Q: What surface does this 71-residue minibinder cover? Its target is a thioesterase domain-containing protein from an unclassified Bradyrhizobium.

Target: MFLLRGFMNIFSLGMDQLAYELQQKGIRADVSNHASWSSVASEAAAECKSGKIGSVILVGHSLGAGAAVDAARQLQQDGVRVALVVTLDPVSTTHAPSNVARLENYYLSNGVGAAVQKDAGFHGKLQNIDLANRPDAGHVAVSRLPDIHKRIIAQISAASGISCR

Starting binder: FDRRKFEWAGRNFARFLRLKEEGRMTPRRARNLARALRRIWREQEPKLTPFFYRLMKNIFGEMLREIENFL

A: A largely hydrophobic patch, mostly loops. Binder helix 1 meets target M8, I10, L13 and R144, while helix 3 covers target F7, F11, L63, V91, G111, V112 and G138 to A141. All structures and outcomes here are computed predictions, with nothing measured in a lab.

Q: Is R3->I + E7->A + G10->A something I'd regret ordering?

A: Binder R3 and E7 touch target M8, E7 also meets I10, and G10 grazes I10 and F11. No, predicted binding improves, making this the incumbent, the design to build on. I3 touches target F7 and M8, A7 only brushes I10, and A10 settles against I10 and F11. Added nonpolar surface and a steadier helix may help, though no substitution earns credit alone.

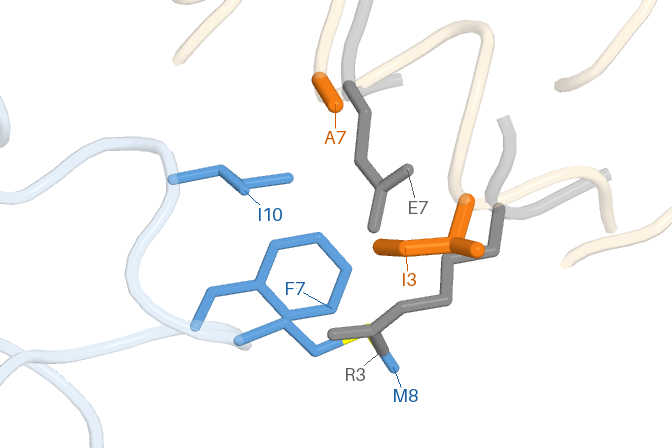
R3->I and E7->A near target F7, M8 and I10, with old side chains gray, new ones orange and target residues blue. In every panel, a dashed line is a polar contact in that particular model; the discussion ignores those that don't recur across predictions.

Q: Is F52->Y + E62->L likely to harm binding?

A: In helix 3, F52 touches target F7, and E62 hydrogen-bonds to the backbone of target H139, V140 and A141. Yes, severe harm is predicted. No reliable pose emerges, plausibly because leucine's side chain cannot make those bonds.

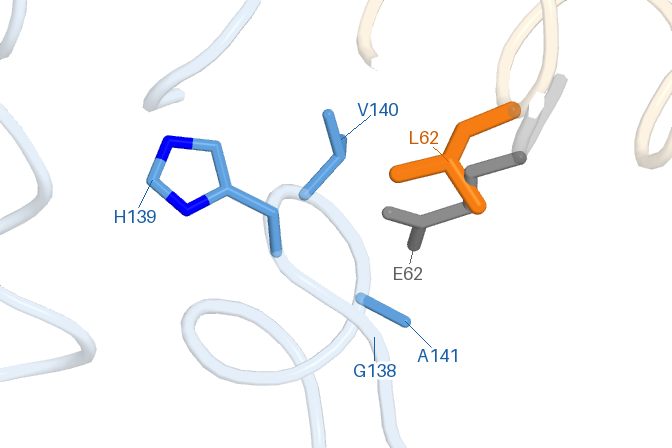
E62->L beside target G138 to A141.

Q: Might R54->W + E62->S bind more poorly?

A: Binder R54 rests on target V112, and E62 holds that same backbone. Yes, far poorer binding is expected. W54 adds target V91, but S62 bonds only to target V140, and several contacts elsewhere disappear. Serine is probably too short to replace glutamate.

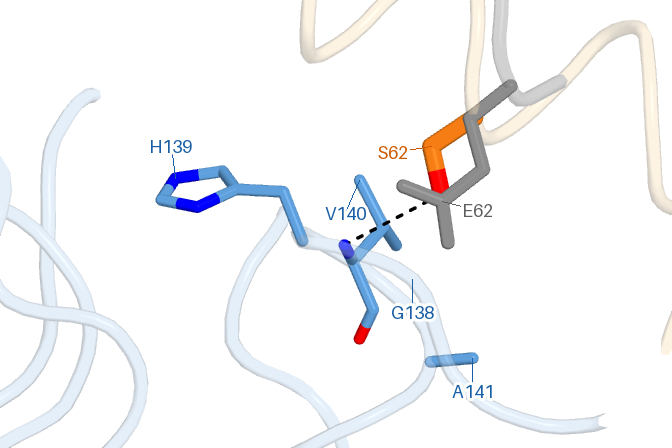
E62->S beside target G138 to A141.

Q: True or false: F1->A + F13->K + N58->L binds less well than the incumbent.

A: The original residues touch target F7, L13 and V112, respectively. True, predicted binding is far weaker. The binder cannot be placed confidently, so contacts cannot identify the cause.

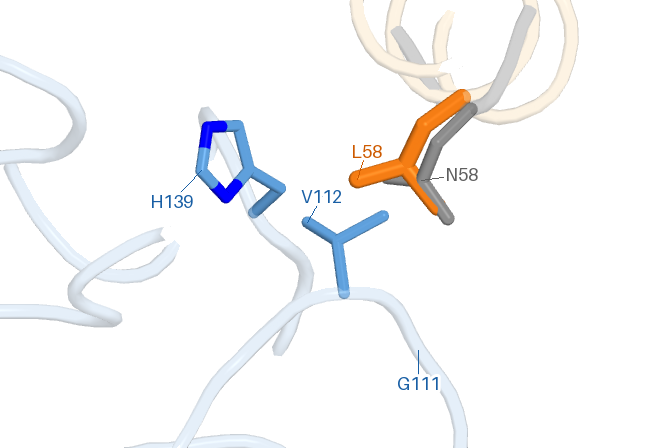
N58->L near target G111, V112 and H139.

Q: Which binds more tightly, R54->K + L55->F + M56->G or the incumbent?

A: Binder R54 meets target V112, L55 meets H139, and M56 meets F7 and F11. The incumbent, by a wide predicted margin. K54 keeps target V112 and F55 adds F7 and V91, but G56 makes no lasting contact. Glycine may leave a hollow and loosen helix 3.

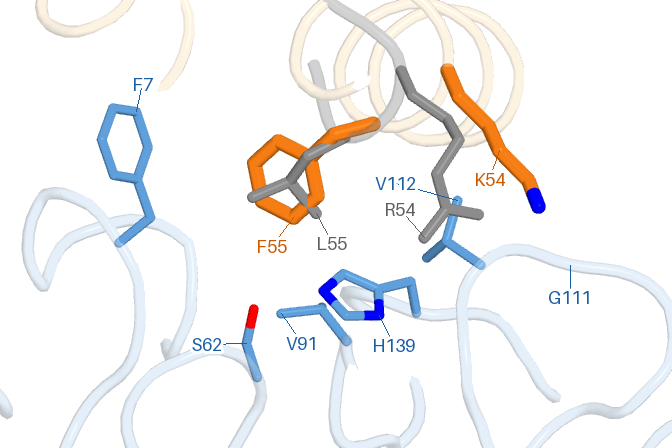
R54->K and L55->F near target F7, V91, V112 and H139.

Q: Is F13->Y + E45->R enhancing, neutral or detrimental for affinity?

A: Binder F13 touches target L13, while E45, in helix 2, has no stable contact. Enhancing, by prediction, and this becomes the incumbent. Y13 grazes target L13 and V140, R45 stays unengaged, and binder E66 loses its salt bridge to target R144. These contacts don't explain the gain.

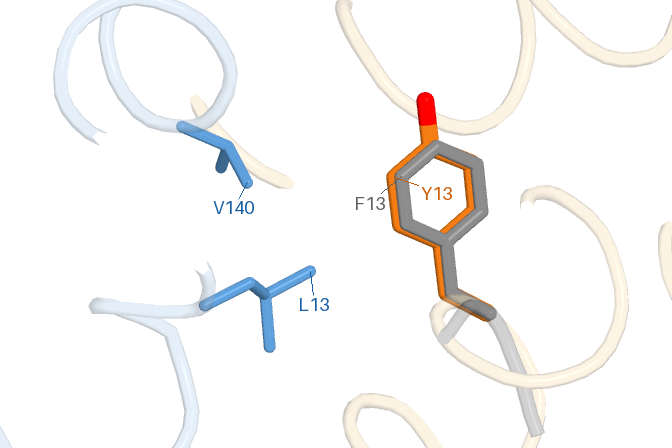
F13->Y near target L13 and V140.

Q: Would I regret ordering M56->Q + N58->I?

A: Binder M56 lies against target F7 and F11, and N58 against V112. Probably, as modelled binding gets much worse. I58 keeps target V112, though binder R54 loses it, and Q56 merely brushes target F11. Polar glutamine likely suits those aromatic rings poorly.

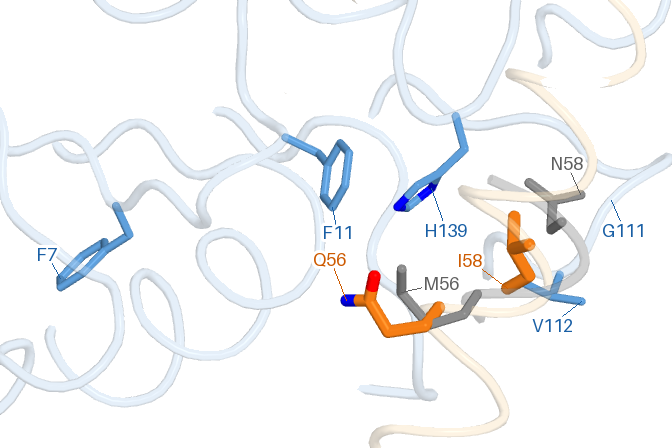
M56->Q and N58->I near target F7, F11 and V112.

Q: Is F52->R + I59->H likely to be harmful?

A: Binder F52 touches target F7, and I59 nestles among target F11, H139 and V140. Yes, predicted binding falls sharply. There is no dependable pose, perhaps because both substitutions bring polar groups into hydrophobic packing.

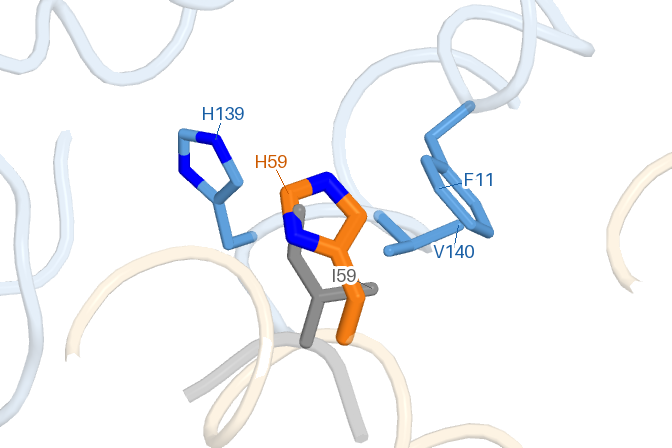
I59->H near target F11, H139 and V140.

Q: Might E21->A + T49->N bind more poorly?

A: Binder E21, in helix 1, forms a salt bridge with target R144, while loop residue T49 has no regular partner. No, predicted binding is similar, and the incumbent stays. Neither new residue engages the target, suggesting the bridge contributes little.

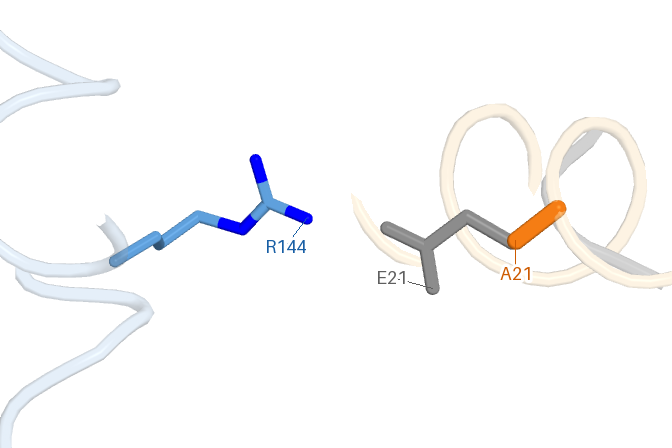
E21->A near target R144.

Q: True or false: I3->E + M56->G + N58->S weakens binding.

A: Binder I3 touches target M8, M56 touches F7 and F11, and N58 touches V112. True, a large loss is predicted. E3 and S58 keep their partners, but G56 loses both, again suggesting that methionine's packing matters.

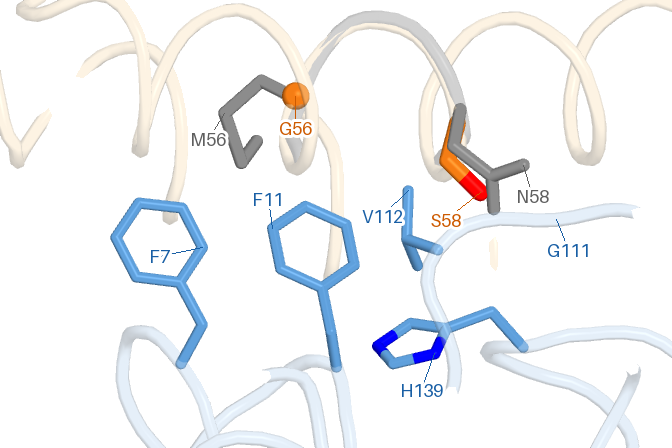
M56->G and N58->S near target F7, F11 and V112.

Q: Which binds more tightly, R29->I or the incumbent?

A: Binder R29, in helix 2, has no persistent target contact. Neither, as the predictions look equivalent, so the incumbent remains. I29 has no such contact either, which probably explains the tie.

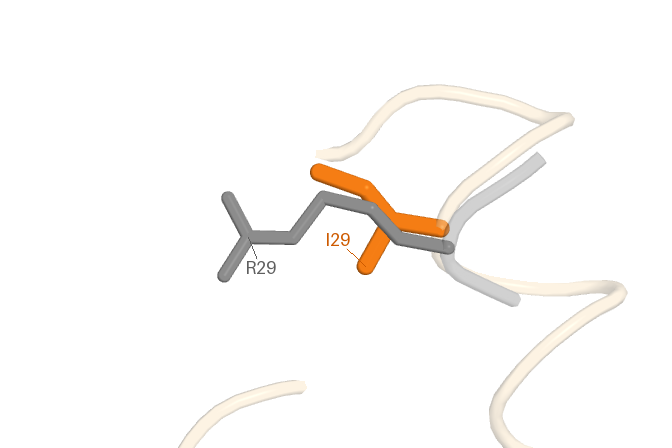
R29->I, with no target residue close enough to draw.

Q: How would you classify the effect of I59->L + E62->M on affinity?

A: Binder I59 sits against target F11, H139 and V140, beside E62's hydrogen bonds. Strongly detrimental in the prediction, with no trustworthy pose. Methionine cannot reproduce those bonds, and leucine's different branching may also fit badly.

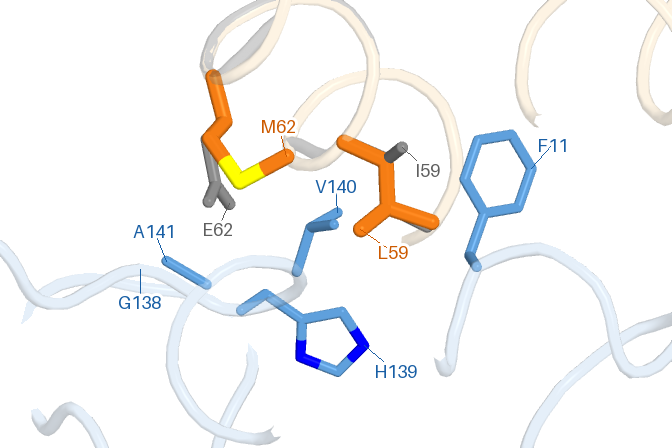
I59->L and E62->M, overlaid on the incumbent's pose, near target F11 and G138 to A141.

Q: Is E62->T + M63->F an order I'd regret?

A: Binder E62 bonds to the target backbone, and M63 leans on target F11. Probably, since expected binding is far worse. The pose is uncertain. Threonine may fall short of the backbone, and phenylalanine may crowd target F11.

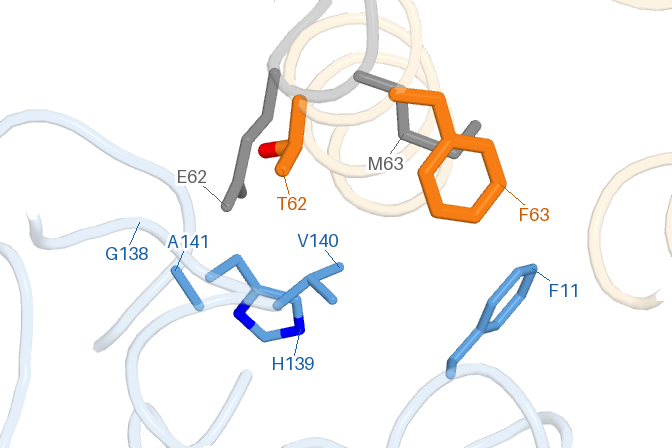
E62->T and M63->F near target F11 and G138 to A141.

Q: Is F1->P likely to harm binding?

A: F1, in the binder's N-terminal loop, touches target F7. No, it is predicted to be beneficial and becomes the incumbent. P1 makes no lasting target contact, so the gain has no evident explanation at the interface.

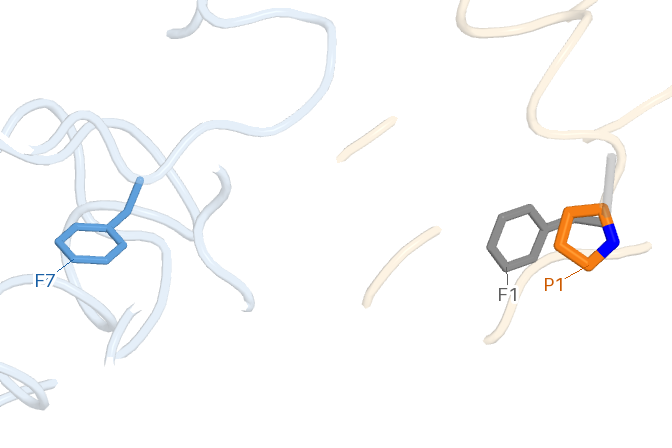
F1->P near target F7.

Q: Might A9->E bind more poorly?

A: Binder A9, in helix 1, grazes target F11. Yes, poorer binding is expected. E9 loses that touch and binder Y13 leaves target L13, although binder F6 gains target M8. A charge may be unwelcome beside this nonpolar patch.

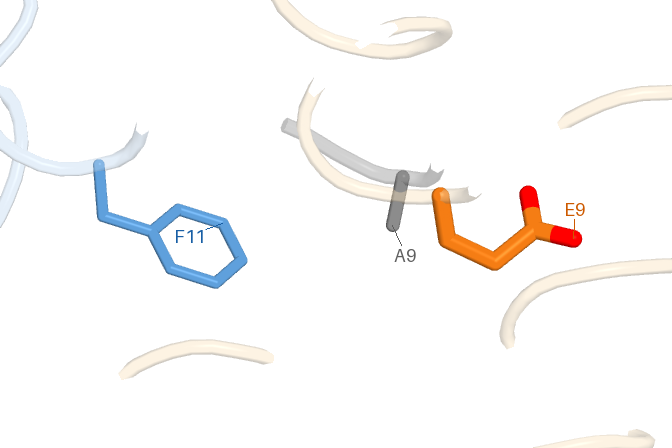
A9->E near target F11.

Q: True or false: Y13->R + I59->Q + E62->V binds less well than the incumbent.

A: Binder Y13 touches target L13, I59 meets F11, H139 and V140, and E62 bonds to the target backbone. True, computed binding is much weaker. No convincing pose appears, probably because hydrophobic packing and hydrogen bonds are sacrificed together.

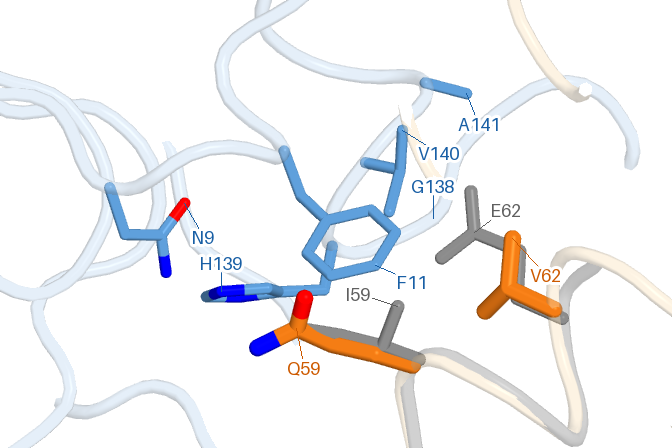
I59->Q and E62->V, overlaid on the incumbent's pose, near target N9, F11 and G138 to A141.

Q: Which design comes out best?

A: The one carrying F1->P + R3->I + E7->A + G10->A + F13->Y + E45->R. It is predicted to bind far better than the start, with a confidently modelled interface.

Its sequence: PDIRKFAWAARNYARFLRLKEEGRMTPRRARNLARALRRIWREQRPKLTPFFYRLMKNIFGEMLREIENFL

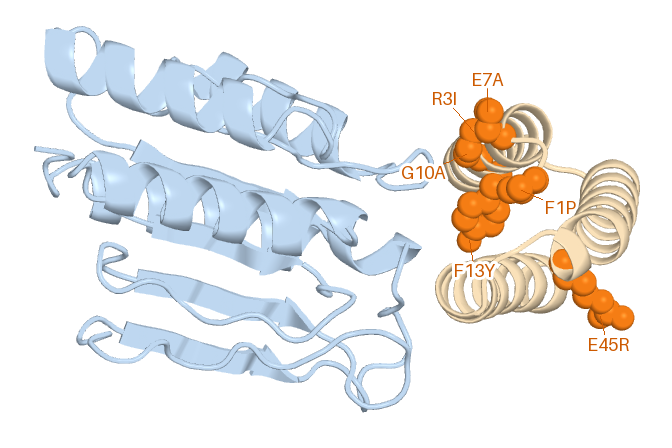
The final complex, with the target pale blue, the binder pale orange and side chains that differ from the start as orange spheres.

Q: What does this target want from a binder?

A: The predictions favor keeping helix 3 intact: glutamate at 62 to hydrogen-bond with the target's H139 to A141 backbone, and hydrophobic M56, I59 and M63 around target F11. Binder F51 covers target L63 and V91, L55 meets H139, and R54 and N58 meet V112. On helix 1, they favor small nonpolar residues at 9 and 10 and an aromatic at 13, while salt bridges to target R144 seem individually dispensable.

They disfavor glutamate at binder position 9, glycine or glutamine at 56, positive charge at 13, and the replacements tried for F52, I59 and E62. Apart from A9->E, each of those comes bundled with other substitutions, so individual blame remains an inference.